User: What surface of the target does this binder cover? The target is an ankyrin from Streptomycetaceae, and the design is a 76-residue minibinder.

Target: MMSEWEGYWTAAHAAVENEDAELLARLLSQGADPNETCQGMTLLTHAIDAEGDGAVQSGHPLTVHTTAVLLAFGADPKLVDPAGRTPTEVARRHGHTMAEGLLQAHLAKAR

Starting binder: MIDKIFEILEEKVKDSPKGQKIVKYYKDRFYPLLEIKIEMFREDNPDDDPKSEEYLRLWIRNFILRFIKNLLKDLQ

Folding the sequences together gives this model.
């Protein structure tokens, strides 16, 4: 099973998929591109999608940790992913109001 | 195929009431959530684009793997 996924996610996208904010922050601090794309998603659209699905599928509280880490490391809150989605669109689709709020705060700072 | 995965998991938790509740929680929610996920994709992507069909298959595969990952995480 895991060997079938070898090369599917980059290291940063795997951290996002697993909602591992600590590993994600480490990879970004070591020079990973916060705007990296993989499998049709930017790190930001991937993070918001994974956070939204995680809460709905598990019934556990919605988290915003990987999205927040990406924005802190300079991920572009307006970047359209290869599938044609913006981070705000993905957040709205999921009703992910914490991610919407963080995106708007970073958009306001962009002047 | 996903039904077979649930059968396997149900057998693995047959002596665990907590595990049984967790597997049932996810099993009952799988198809309704998958339908919602597909609807989200189709609202953003026209049906007549061949790239959209490939992305849809990958998106569904990713949804299933994420769903099973979250289920297994709760069983730990």

Reply: The binder's second and third helices cover an acidic patch (target E17, D49 and D53), the neighboring stretch from V56 to H60, the loop tryptophans W5 and W9, and R93. All structures and binding outcomes here are computed, not measured. Each variant is built on and compared with the reference, the best design so far.

User: Were the binder to carry Y25T+K37L+L65D, how would it fare?

Reply: Likely far worse than the starting design, which stays the reference. Originally, binder Y25 rests against target S58, K37 forms salt bridges with target D49 and D53, and L65 lies against target W5. The variant has no reliable pose. Losing a positive charge beside the acids could hurt, but the changes cannot be judged separately.

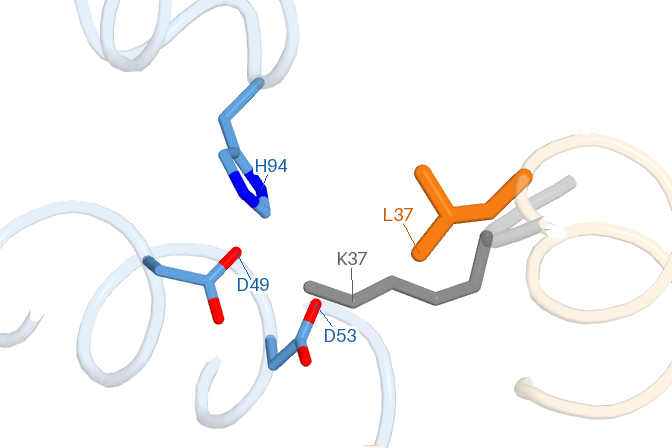
K37L is overlaid on the reference pose near target D49, D53 and H94, with the old side chain gray, the new one orange and target residues blue. Dashes in these pictures mark polar contacts in a single prediction; the text counts only contacts that most of the models share.

User: What does N62I do to affinity?

Reply: It raises predicted affinity, and this variant becomes the reference. On helix 3, N62 touches target W9, while I62 reaches both Y8 and W9. A nonpolar side chain plausibly suits these aromatic rings better than an amide. Contacts also change elsewhere, with binder W59 settling against target M41 and A83.

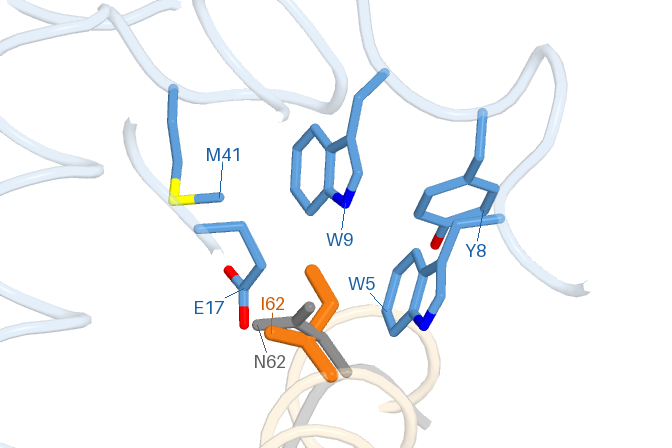
N62I is shown with target W5, Y8 and W9.

User: Does Y55E reduce affinity?

Reply: Yes, predicted affinity falls, so Y55 stays. Its ring on helix 3 rests against target G40 and A83, whereas glutamate finds no lasting partner, and binder W59 also loses target A83. A charged group probably covers these small loop residues less well than a broad ring.

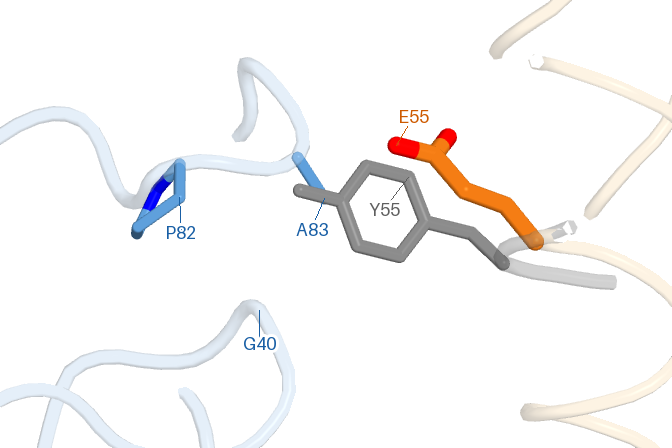
Y55E is shown with target G40, P82 and A83.

User: Should D44V+I62V+R66I bind worse than the reference?

Reply: Yes, it is predicted to bind far worse and is dropped. In the reference, binder D44 pairs with target R93, I62 meets target Y8 and W9, and R66 forms salt bridges across the acidic patch. The variant cannot be placed reliably. The missing charge pairs are a plausible cause, though no change is isolated.

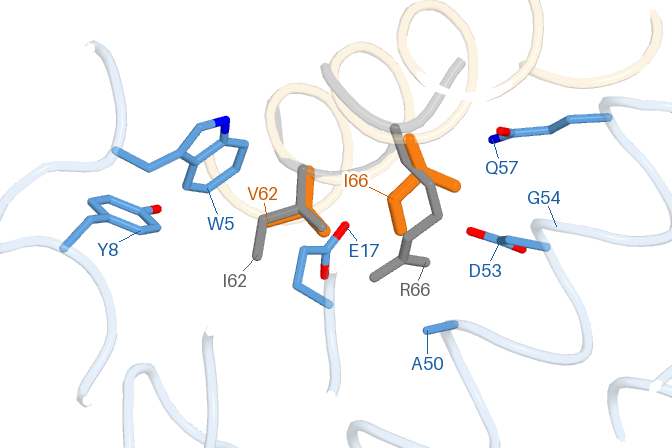
R66I and I62V are overlaid on the reference pose near target Y8, E17 and D53.

User: Tell me whether R29E+D44M+F63Y affects binding.

Reply: It seems to: predicted binding weakens sharply, with no dependable pose, and the reference stands. Before the changes, binder R29 hydrogen-bonds to the backbone of target V56, D44 pairs with target R93, and F63 lies against target D53 and Q57. Glutamate cannot donate that hydrogen bond and methionine cannot form a salt bridge, but each change's share is unknown.

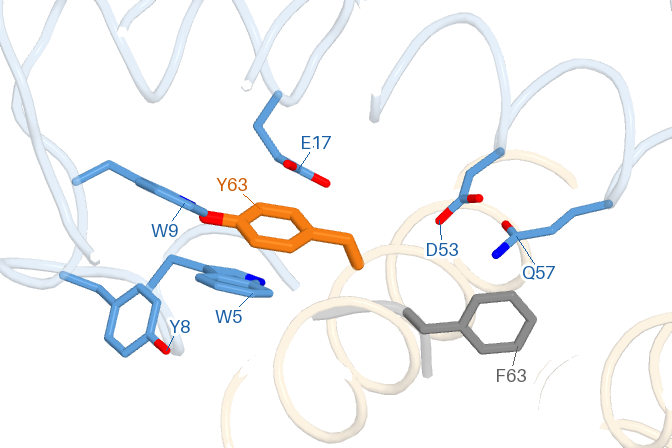
F63Y is overlaid on the reference pose near target D53 and Q57.

User: How would the binder fare with W59Y?

Reply: Likely on par with the reference, which keeps W59. This helix 3 tryptophan touches target M41, A83 and R85. Tyrosine gives up M41 but adds a hydrogen bond to R85, and binder Y55 picks up target P82, so gains and losses may cancel.

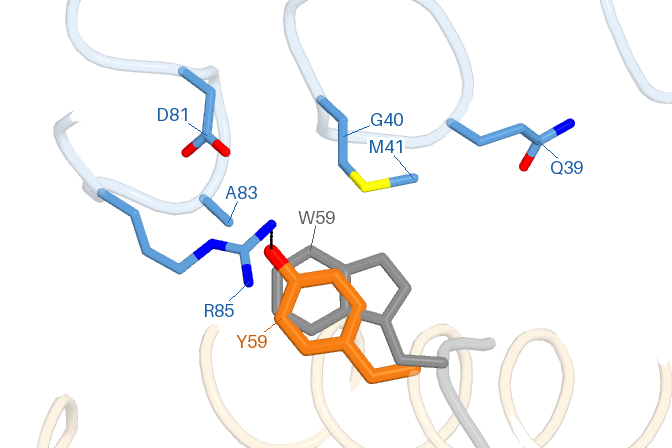
W59Y is shown with target M41, A83 and R85.

User: What happens to affinity with R66W?

Reply: Predicted affinity drops steeply, so R66 stays. From helix 3, the arginine pairs with target E17, D49 and D53 and lies along A50 and Q57. Tryptophan yields no trustworthy pose, presumably because a bulky neutral ring cannot replace those salt bridges.

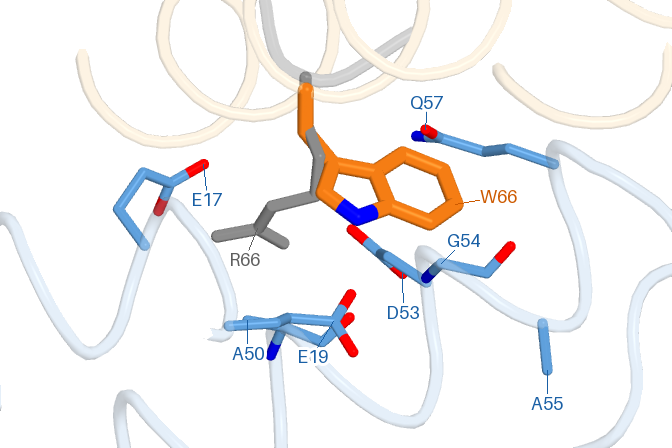
R66W is overlaid on the reference pose near target E17, A50 and D53.

User: Does R29L+Y55M+K73S lower affinity?

Reply: Yes, modelled affinity falls greatly, and none of these is kept. In the reference, binder R29 bonds to the backbone of target V56, Y55 covers target G40 and A83, and K73 only grazes target N18. With the variant's pose uncertain and the changes made together, the cause stays open.

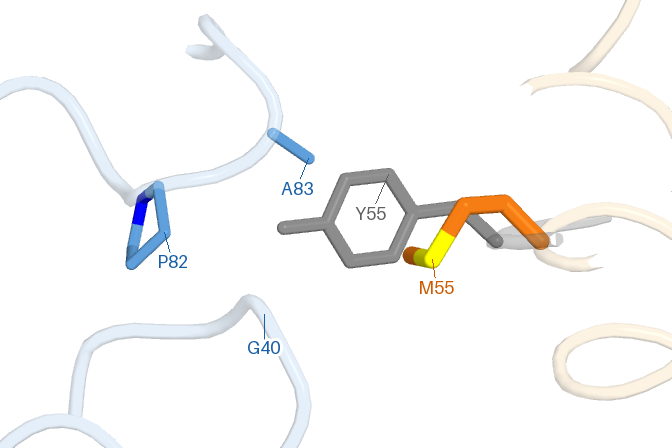
Y55M is overlaid on the reference pose near target G40, P82 and A83.

User: Should R66T bind worse?

Reply: Yes, far worse in the prediction, so the reference holds. Threonine hydrogen-bonds to target E17, but arginine's salt bridges to E17, D49 and D53 are gone. Since a small residue fares badly too, the site seems to need arginine's reach and charge.

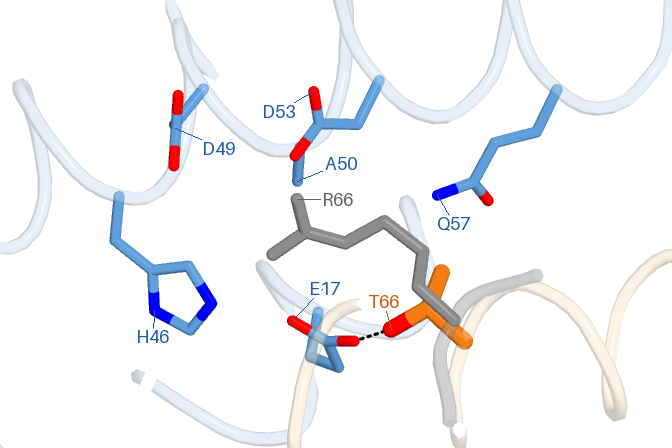
R66T is shown with target E17, D49 and D53.

User: Tell me whether L58Y+N70D+L72F alters binding.

Reply: Predicted binding weakens greatly, and the variant is set aside. On the reference's helix 3, L58 touches target Y8 and Q39, N70 hydrogen-bonds to target Q57, and L72 meets target M1. No reliable pose emerges for the variant, so crowding by larger rings or repulsion of the added acid is only a guess.

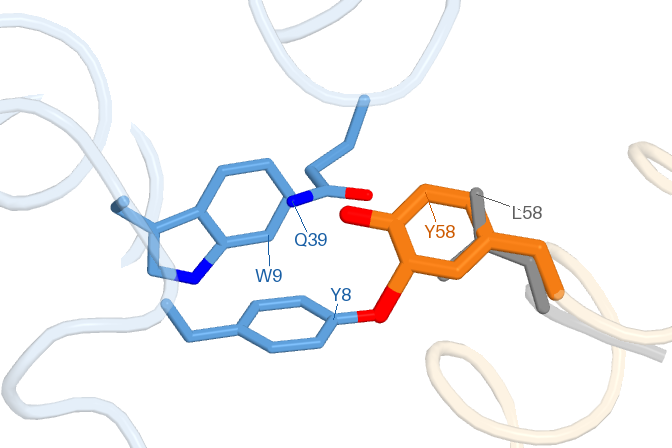
L58Y is shown with target Y8, W9 and Q39.

User: Were the binder to carry Q20R+W59K+F63Y, how would it do?

Reply: Likely better, and it becomes the reference, retaining N62I. Binder position 20, on helix 2, has no lasting target contact before or after. K59 gives up tryptophan's contacts with target M41, A83 and R85, while Y63 keeps phenylalanine's with target D53 and Q57. Binder K73 gains a hydrogen bond to the backbone of target N18. These contacts do not clearly explain the gain; extra positive charge may suit the acidic surface, but no single change earns the credit.

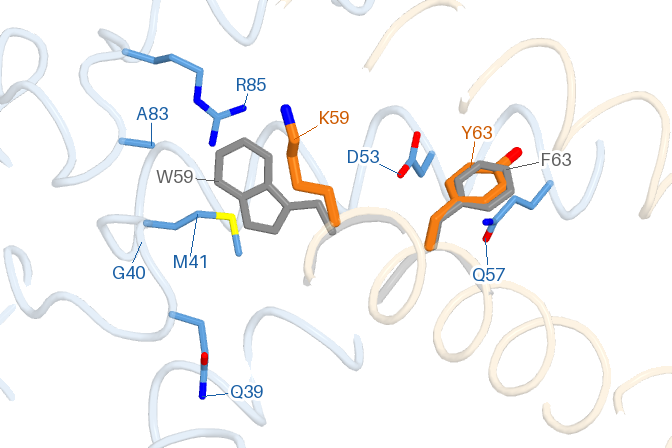
W59K and F63Y are shown with target M41, D53, Q57, A83 and R85.

User: What does Y55E do to affinity on this reference?

Reply: It lowers predicted affinity again, so Y55 remains. Tyrosine rests on target A83, which glutamate only brushes, and binder L58 loses target Q39. The repeat suggests that this loop prefers a ring to an acid.

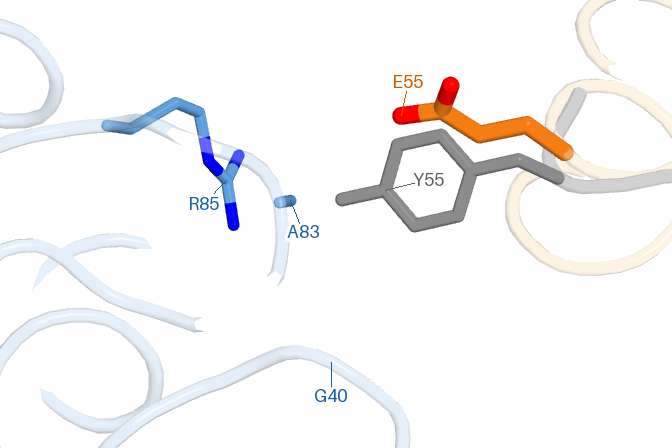
Y55E is shown with target G40, A83 and R85.

User: Does F30R reduce affinity?

Reply: Yes, computed affinity falls sharply, and F30 stays. This helix 2 phenylalanine has no lasting target contact, while arginine bonds to the backbone of target V56 and touches Q57. However, the pose shifts: despite new salt bridges elsewhere, binder R29 loses its hydrogen bonds to the target backbone and K37 its pairing with target D53. F30 may support the binder's own shape.

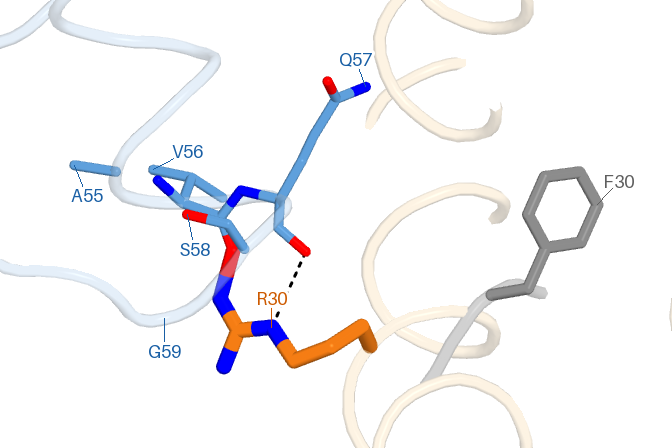
F30R is shown near target V56 and Q57, with the old binder overlaid on the new pose.

User: Should L65N bind worse than the reference?

Reply: No, it is expected to bind about the same, and the reference keeps L65. Either side chain on helix 3 lies against target W5. Binder R61 and I62 also reach W5 in the variant, perhaps offsetting contacts lost by binder Y55 and L58.

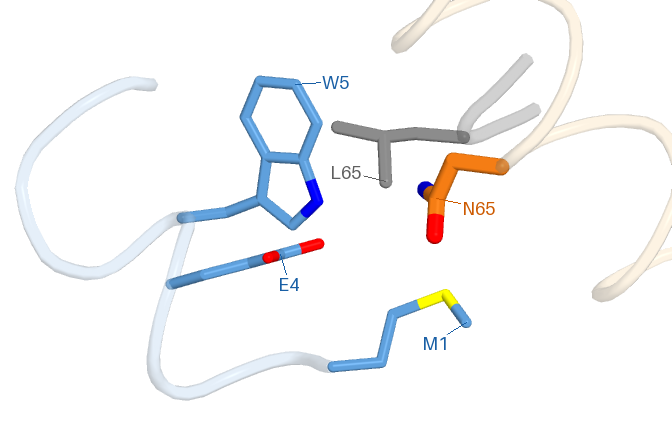
L65N is shown with target M1, E4 and W5.

User: Tell me whether Y63H affects binding.

Reply: It seems to: modelled binding becomes far weaker, so Y63 stays. On helix 3, tyrosine lies against target D53 and Q57. Histidine adds hydrogen bonds to both but no longer packs against D53. The larger ring may fill this space better, though the contacts hardly explain so large a drop.

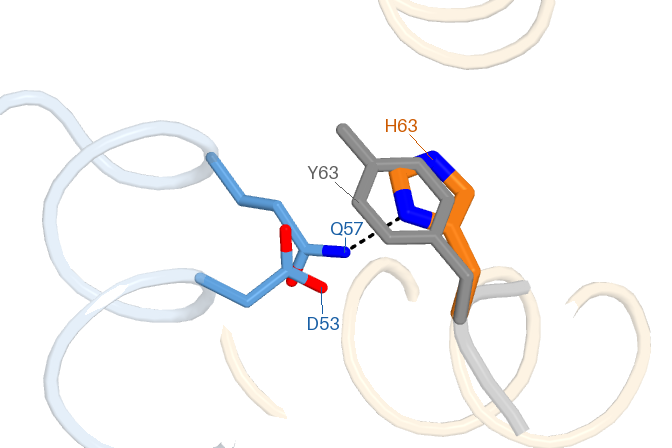
Y63H is shown with target D53 and Q57.

User: How would the binder fare with R66K?

Reply: Likely far worse, so R66 is retained. Lysine pairs with target E19 and bonds to the backbone of E17, abandoning arginine's salt bridges to E17, D49 and D53. Charge alone seems insufficient: arginine's broad guanidinium group is better shaped to engage several acids at once.

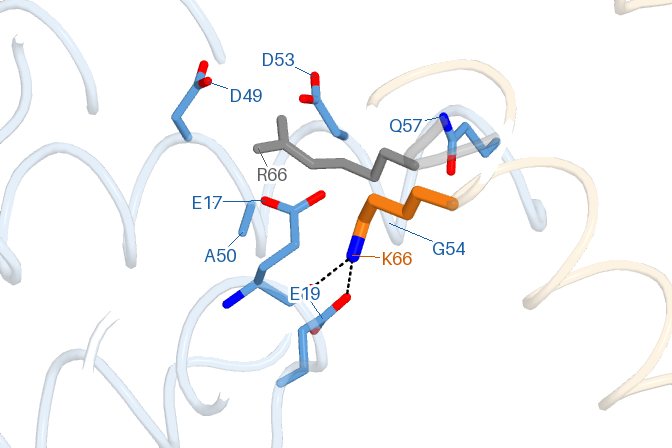
R66K is shown with target E17, E19, D49 and D53.

User: What does Y55A+L65Y+D74T do to affinity?

Reply: It lowers predicted affinity greatly, leaving the reference unchanged. Along helix 3, A55 loses tyrosine's contact with target A83, and T74 trades aspartate's hydrogen bond to target H60 for a glancing touch on S58. Y65 keeps leucine's contact with target W5 and adds M2 and E17, while binder I62 loses target W9. The losses apparently outweigh the gains, though none is isolated.

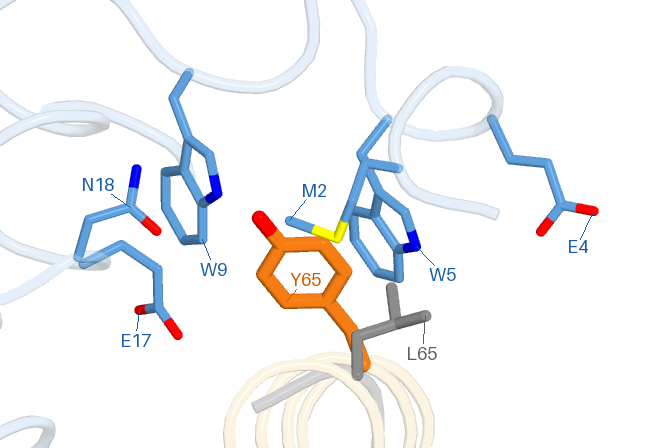
L65Y is shown with target M2, W5 and E17.

User: Which design is best overall?

Reply: The one carrying Q20R+W59K+N62I+F63Y, which is predicted to bind far better than the start and has a confidently modelled interface.

Final binder: MIDKIFEILEEKVKDSPKGRKIVKYYKDRFYPLLEIKIEMFREDNPDDDPKSEEYLRLKIRIYILRFIKNLLKDLQ

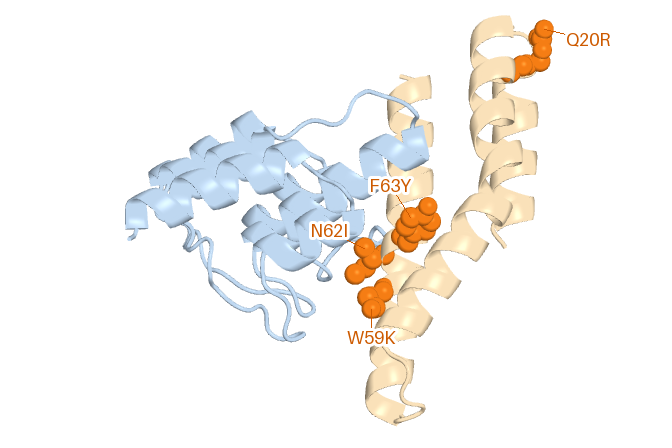
The final complex has the target in pale blue and the binder in pale orange, with side chains that differ from the start as orange spheres.

User: What does this target want from a binder?

Reply: The predictions favor arginine at binder position 66, facing target E17, D49 and D53. On the same helix, they favor nonpolar isoleucine at 62 against target Y8 and W9, tyrosine or phenylalanine at 63 against target D53 and Q57, and tyrosine at 55 by target A83. Binder positions 59 and 65 appear more tolerant.

The favored design also keeps polar partners: binder R29 with the target backbone, K37 with target D53, D44 with target R93, N70 with target Q57, and D74 with target H60. Their individual worth is less certain, since they change only in combinations.

The predictions argue against replacing binder R66, even with lysine, and against glutamate at 55, histidine at 63 or arginine at 30. They favor preserving the central salt bridges and the packing around them over adding contacts at their expense.